# Mutations in a minibinder against a bacterial toxin

The target is a bacterial toxin: MPIETQASIFLKDFKKIVTQERGLDIVDRKENLNSLLQLGLTKKNCKHEILNLSVSDYCAGPKPDKDRPGVIWEFGKKISGYDVYIKLKIAEAGSARIAKCISFHIAEFPIINPLKKEKINKRGRGR

The starting minibinder is: QDDDEDEDEYLLDLPTTPAQDQELLRRIRRVRERILQVGPPEFVGQLEELYRHVQKRKNKRRGLSYMNMILRLLRLLAAQ

Computed backbone of the complex, before any changes:
């Protein structure tokens, strides 16, 4: 299955859990909190940004989550003028599913979005 | 919360010697060449910005890791 299709399915499922099931769990870590403060965002604003992710924001994944079940998907987009790096996972706890935002950080490296379509009016043609 | 991602990323922060930095830079240049061969023309600008950023950072390990991930993703996309 193409990565684009897999990412689309993941985002649909993730957003369904966030909006119709148990909500979004933003992991409480120092770097996440510092980034929210620097961006001037609340957890509610962070949730809105995550719900607006599209496949064109894809950066990486699916990646194994070490020895734990499930996979991590990585996205990147500009928020408030900063490149922001977002790691998402659907975790299972018994019969329940939890939509986790593991990372919500100002990016360490310039973001590469390999699924983003070329939309500029330059002379170059994409393949 | 069973998230260990930060601890793994912390391991990539181990210090390097100048000799290790030179070896990491050689690997980064090779990965850059491979990305240019596989990727579409519209990635050249993003790659060059990333390459300049990685050259300036103290933590070459994290830069190389990121560039290797990009290469693997571009190869995967090219194969589908």
């Amino acid at each position: 299955m193409p990565i684009e299709t897999q990412a689309s399915i993941f985002l649909k499922d993730f957003k369904k859990i966030v909006t119709q099931e148990r909500g979004l769990d933003i992991v409480d870590r120092k770097e996440n909190l510092n980034s929210l403060l620097q961006l001037g965002l609340t957890k509610k604003n962070c949730k809105h940004e995550i719900l607006n992710l599209s496949v064109s924001d894809y950066c990486a994944g699916p990646k194994p989550d070490k020895d734990r079940p499930g996979v991590i998907w990585e996205f990147g987009k500009k928020i408030s003028g900063y490149d922001v790096y977002i790691k998402l996972k659907i975790a299972e706890a018994g019969s329940a599913r939890i939509a986790k935002c593991i990372s919500f950080h100002i990016a360490e490296f310039p973001i590469i979005n390999p699924l983003k379509k070329e939309k500029i009016n330059k002379r170059g043609r994409g393949r | 919360q069973d998230d260990d991602e930060d601890e793994d990323e912390y391991l990539l922060d181990l210090p390097t010697t100048p000799a290790q930095d030179q070896e990491l830079l050689r690997r980064i240049r090779r990965v850059r060449e491979r990305i240019l061969q596989v990727g579409p023309p519209e990635f050249v600008g993003q790659l060059e910005e990333l390459y300049r950023h990685v050259q300036k950072r103290k933590n070459k390990r994290r830069g190389l890791s990121y560039m290797n991930m990009i290469l693997r993703l571009l190869r995967l996309l090219a194969a589908q």

Every binding outcome here is computed from the interface of a predicted structure, with nothing measured.

## Asp6His

Asp6His, in binder helix 1, is predicted to diminish binding. The aspartate has no stable target contact, and the candidate cannot be placed reliably, so contacts do not explain the loss. The starting design remains the template, the best so far.

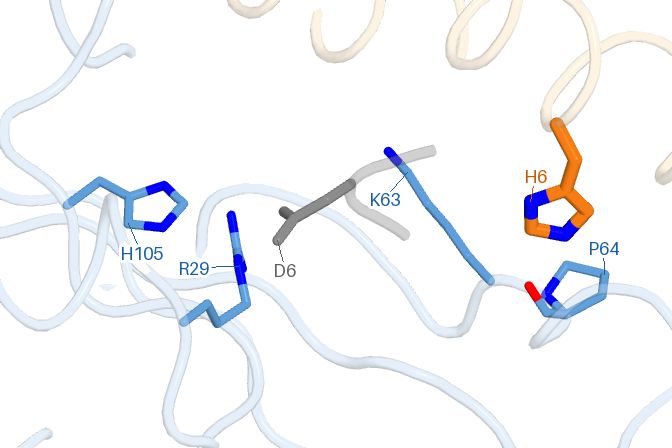
Asp6His overlaid on the template's pose, with the old side chain gray, the new one orange, and target Arg29, Lys63, Pro64 and His105 blue. These views use one predicted model apiece and draw its polar contacts as dashes; the discussion ignores those that don't recur across predictions.

## Asp6Met

Asp6Met leaves predicted affinity about level. The pose shifts, but neither residue holds a target contact. Losing the negative charge therefore seems insufficient to explain the histidine result. The template stays.

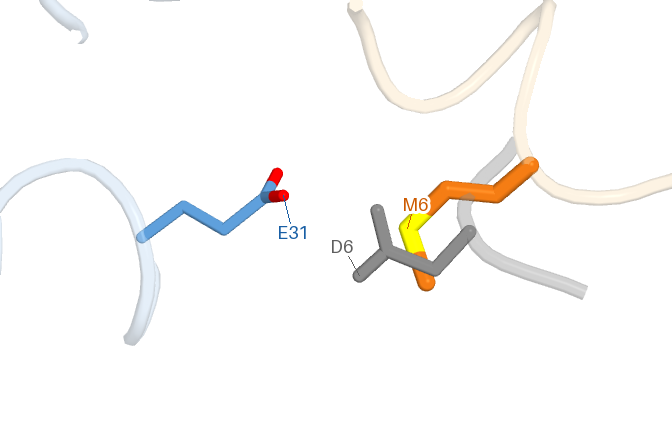
Asp6Met near target Glu31, with the old binder overlaid on the new pose.

## Gly63Ser

In helix 4, Gly63Ser has a neutral predicted effect and is not kept. Glycine and serine both merely graze the target's Phe109, so the added hydroxyl apparently finds little to do.

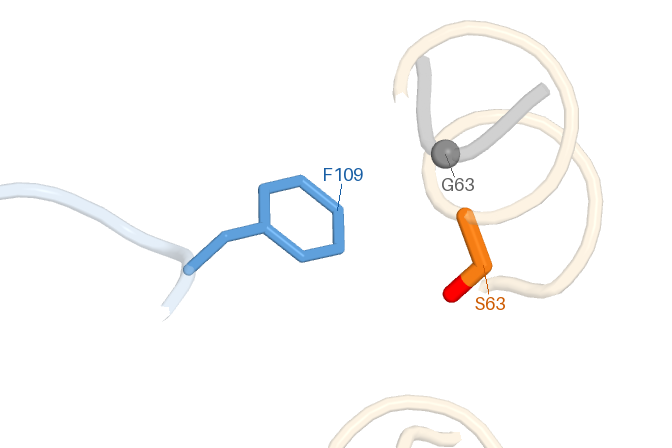
Gly63Ser beside target Phe109.

## Arg57Ser

Arg57Ser, in the loop between helices 3 and 4, is predicted to boost binding greatly. Arginine lies against target Glu108 and Phe109 and forms a salt bridge with the glutamate. Serine keeps only the Phe109 contact, and the pose shifts. A small side chain may let the binder settle better against this target loop, outweighing the lost ion pair. This candidate becomes the template.

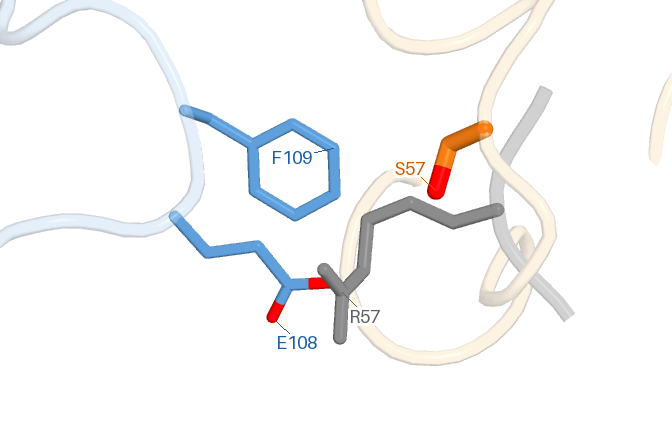
Arg57Ser beside target Glu108 and Phe109.

## Asn59Arg + Tyr66Phe

With Asn59Arg + Tyr66Phe, predicted affinity falls sharply. In the template, loop residue Asn59 only brushes target Glu108 and Phe109, while Tyr66 in helix 4 rests on Phe109 and hydrogen-bonds to the target backbone at Pro110 and Ile112. The candidate has no reliable pose and is dropped. Losing the tyrosine hydroxyl is a plausible cause, but the bulky, charged arginine could also contribute.

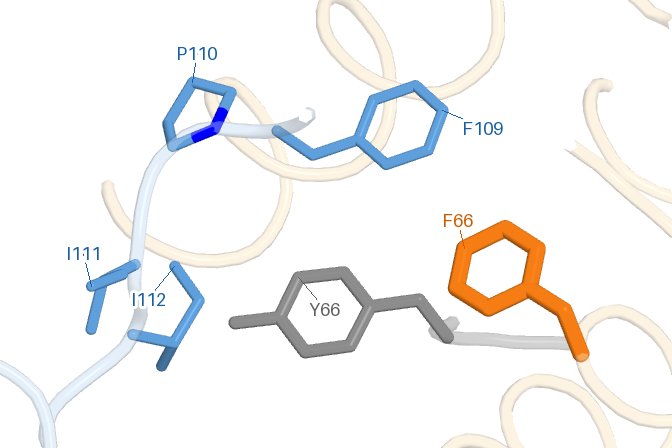
Tyr66Phe overlaid on the template's pose, with target Phe109, Pro110, Ile111 and Ile112.

## Gln1Asn

Gln1Asn performs much like the template in silico and is set aside. Neither amide engages the target from the binder's N terminus. Elsewhere, binder Asn59 gains packing and a hydrogen bond with target Glu108, without evident benefit.

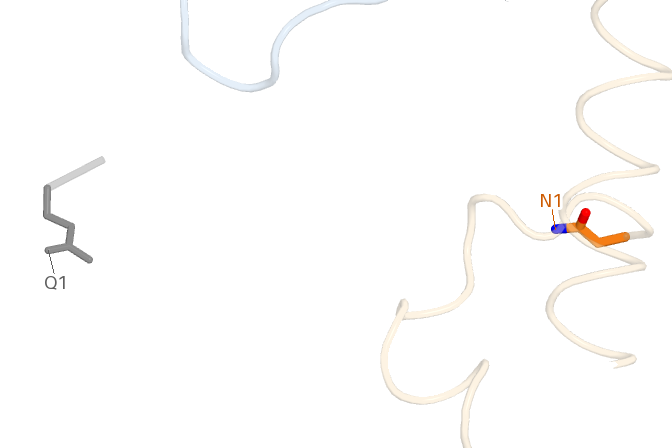
Gln1Asn, with the old binder overlaid on the new pose and no target residue near enough to draw.

## Asp4Ile

Predicted binding hardly changes with Asp4Ile, so the template stands. Whether charged or hydrophobic, this residue in the N-terminal loop finds no lasting partner on the target.

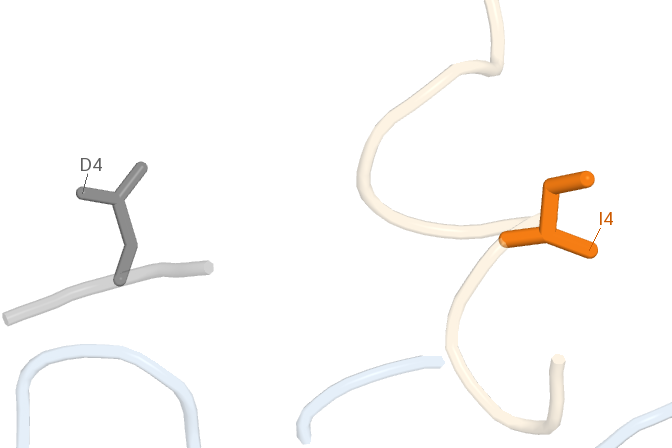
Asp4Ile, with the old binder superimposed on the new pose and no target residue within drawing range.

## Glu5Asp + Glu7Asp

Glu5Asp + Glu7Asp, shortening two acidic side chains around the start of helix 1, is expected neither to help nor to hurt. Position 5, previously unengaged, gains a salt bridge to target Lys87 and a hydrogen bond to target Ser103. Position 7 loses a glancing contact with target Lys66, and binder Asp3 meets target Ile102. The new polar bonds may only repay the cost of displacing water. Neither mutation is kept.

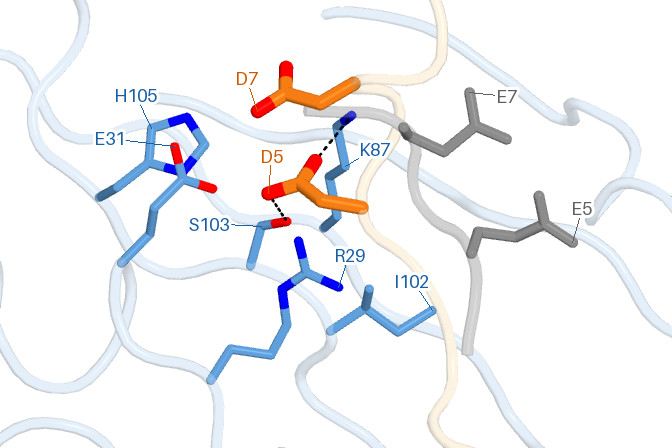
Glu5Asp + Glu7Asp near target Lys87, Ile102 and Ser103, with the old binder overlaid on the new pose.

## Leu50Val

Leu50Val, in helix 3, underperforms in silico. Leucine nestles against target Phe109 and Ile112, whereas the shorter valine holds neither. As the pose shifts, binder Asp8 gains contacts with target Lys66 and Arg68, and binder Glu9 with target Arg29. Meanwhile binder Leu77 leaves target Pro114 and Leu115, and binder Gln80 stops packing against target Pro2. The largely polar gains apparently cannot replace the lost packing, and the template is retained.

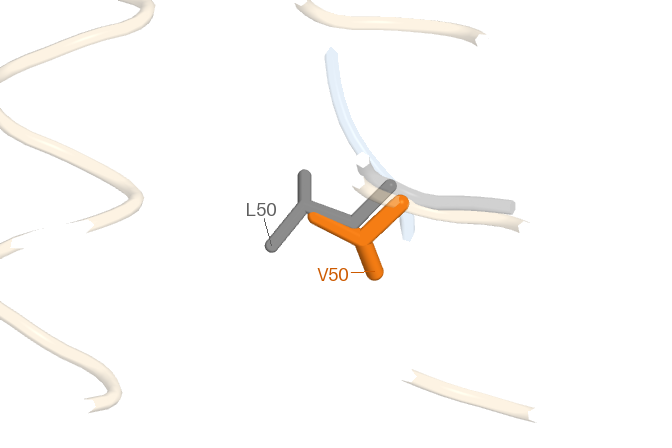
Leu50Val, with the old binder overlaid on the new pose and no target residue close enough to show.

## Asp3Phe + Leu77Phe

The predicted effect of Asp3Phe + Leu77Phe is negative. Loop position 3, formerly free, now touches target Val27. In helix 4, Phe77 keeps leucine's contacts with target Ile3, Pro114 and Leu115 and adds Tyr58. These added contacts do not explain the decline, and neither mutation can be singled out. Both are discarded.

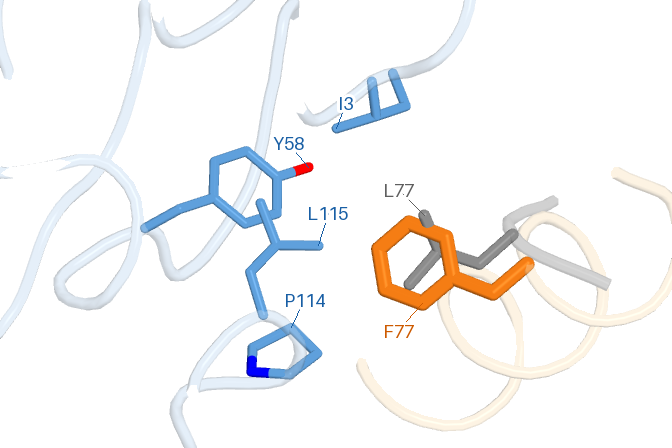
Leu77Phe among target Ile3, Tyr58, Pro114 and Leu115.

## Asp2Asn

Asp2Asn makes little difference to predicted affinity. This previously unengaged loop position gains a backbone hydrogen bond to target Arg68, while binder Glu42 and Asn59 pick up target Glu118 and Glu108, respectively. Such polar contacts may be too exposed to add much. The template is unchanged.

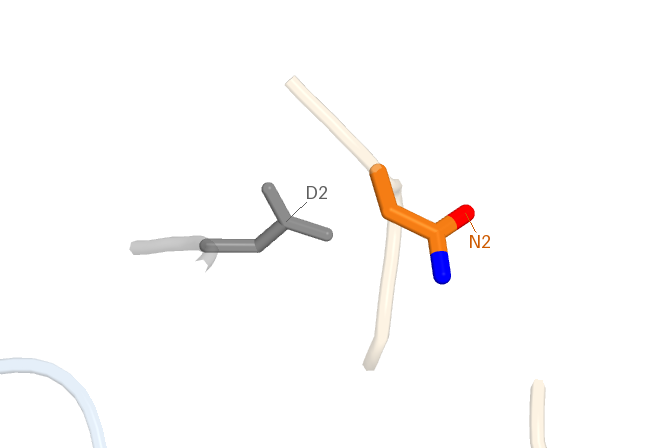
Asp2Asn, with the old binder superimposed on the new pose and no target residue near enough to draw.

## Leu74Phe

Predicted affinity rises with Leu74Phe in helix 4. Leucine has no consistent target contact, but the larger ring reaches target Pro114. The pose shifts, and binder Phe43 gains packing against target Asn113. Aromatic faces pair well with proline rings, which may account for the gain. This candidate is the new template.

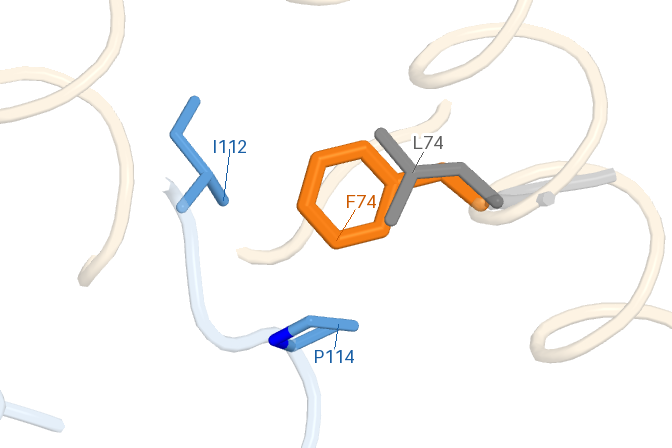
Leu74Phe beside target Ile112 and Pro114.

## Leu77Val

Leu77Val is expected to hurt binding severely. Leucine fits against target Ile3, Pro114 and Leu115, while valine scarcely reaches Ile3, and neighbouring binder Leu76 loses its own hold on that residue. Valine seems too short to span this hydrophobic patch, although the earlier candidate containing Phe77 gives no sign that extra bulk helps. The template keeps leucine.

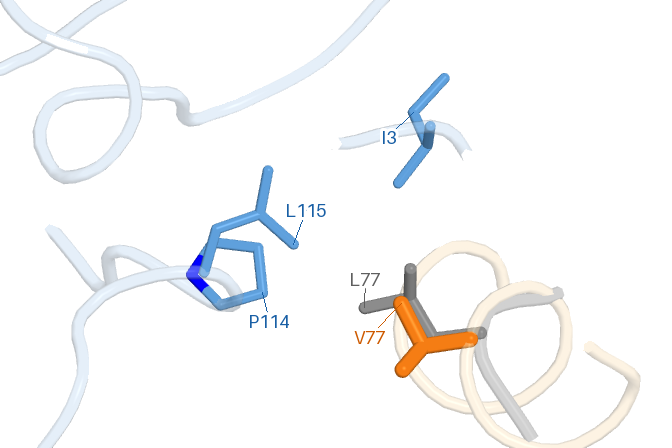
Leu77Val facing target Ile3, Pro114 and Leu115.

## Leu50Val + Leu73Thr

Leu50Val + Leu73Thr outperforms the template in silico and replaces it. Position 50 trades target Phe109 for Pro110 and Ile112, while position 73, in helix 4, keeps target Tyr58 and releases Pro114. Binder Glu5, Gln46 and Tyr66 gain packing against target Ile72, Ile112 and Tyr85, respectively. Binder Arg62 leaves target Phe109, and Tyr66 loses its hydrogen bond to the target's Ile112 backbone.

Leu50Val alone lowers predicted affinity in an earlier template, so its effect may depend on its surroundings. Thr73, the inherited Phe74, or both may seat the helices so that valine can reach the target. Neither new mutation can take sole credit.

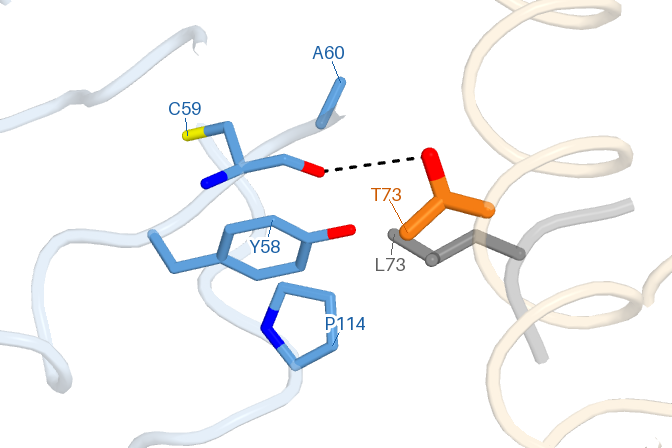
Leu73Thr near target Tyr58, Cys59, Ala60 and Pro114.

## Asp2Glu + Gln46Arg

For Asp2Glu + Gln46Arg, the predicted effect is negligible. Position 2 loses a faint contact with target Arg68. In helix 3, Arg46 lies against target Ile112 as glutamine does, adding a hydrogen bond to the target's Ile111 backbone. The nonpolar stem common to both side chains may be what matters. The pair is not carried forward.

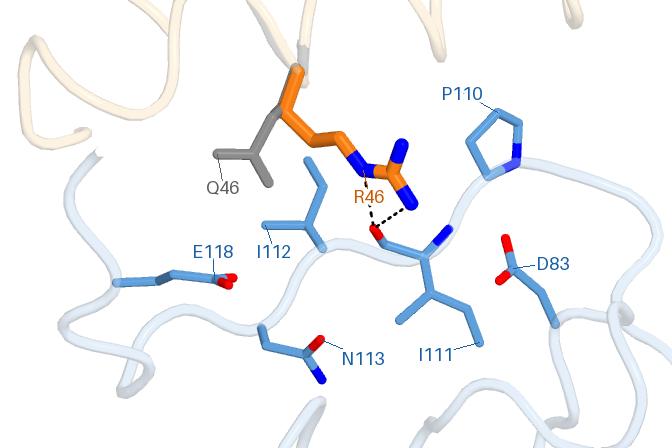
Gln46Arg near target Pro110, Ile111, Ile112 and Asn113.

## Leu47Gly

Leu47Gly, in helix 3, roughly matches the template in silico and is not adopted. Both residues only skim target Ile112, suggesting that leucine contributes little to the interface. Binder Glu5 loses its contact with target Ile72, and binder Ser57 a hydrogen bond to target Glu108, at no clear cost.

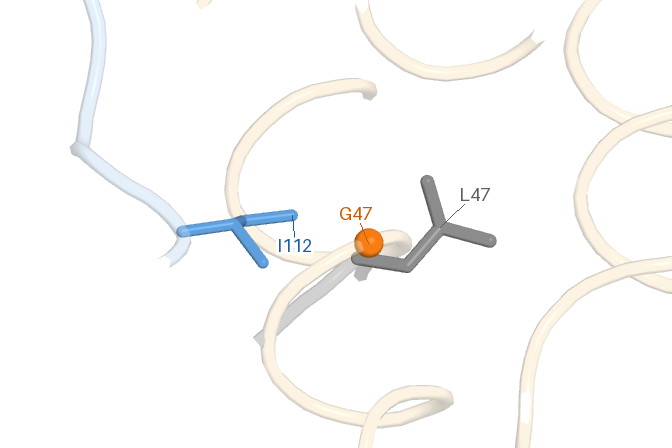
Leu47Gly beside target Ile112.

## Leu50Val + Arg57Ser + Leu73Thr + Leu74Phe

The best design overall carries these four mutations. Its interface is modelled with confidence, and it far outperforms the starting design in silico.

Its sequence is: QDDDEDEDEYLLDLPTTPAQDQELLRRIRRVRERILQVGPPEFVGQLEEVYRHVQKSKNKRRGLSYMNMILRTFRLLAAQ

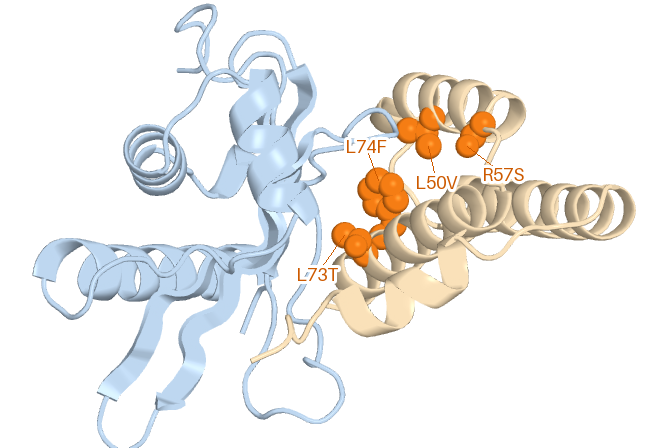
The whole complex, with the target pale blue, the binder pale orange, and the side chains from Leu50Val, Arg57Ser, Leu73Thr and Leu74Phe as orange spheres.

The predictions favor a binder that covers the target loop from Glu108 to Pro114 with mostly nonpolar side chains. Binder helix 3 supplies Phe43, Val50, His53 and Val54, with glutamine or arginine at 46. Helix 4 supplies an aromatic ring at 74 for target Pro114, and Tyr66, which both rests on target Phe109 and hydrogen-bonds to the loop's backbone. Leucine at 77 bridges target Ile3 and Pro114, while a small serine suits position 57. Val50 is favored alongside Thr73 and Phe74.

The binder's acidic N-terminal segment pairs with target Arg29, Lys63, Lys66 and Lys87 in the final model, but its contacts vary between candidates and most mutations there are neutral. The predictions argue against arginine at 57, valine at 77, histidine at 6, and shortening Leu50 without accompanying changes. They also disfavor Asn59Arg + Tyr66Phe and Asp3Phe + Leu77Phe, each judged only as a pair.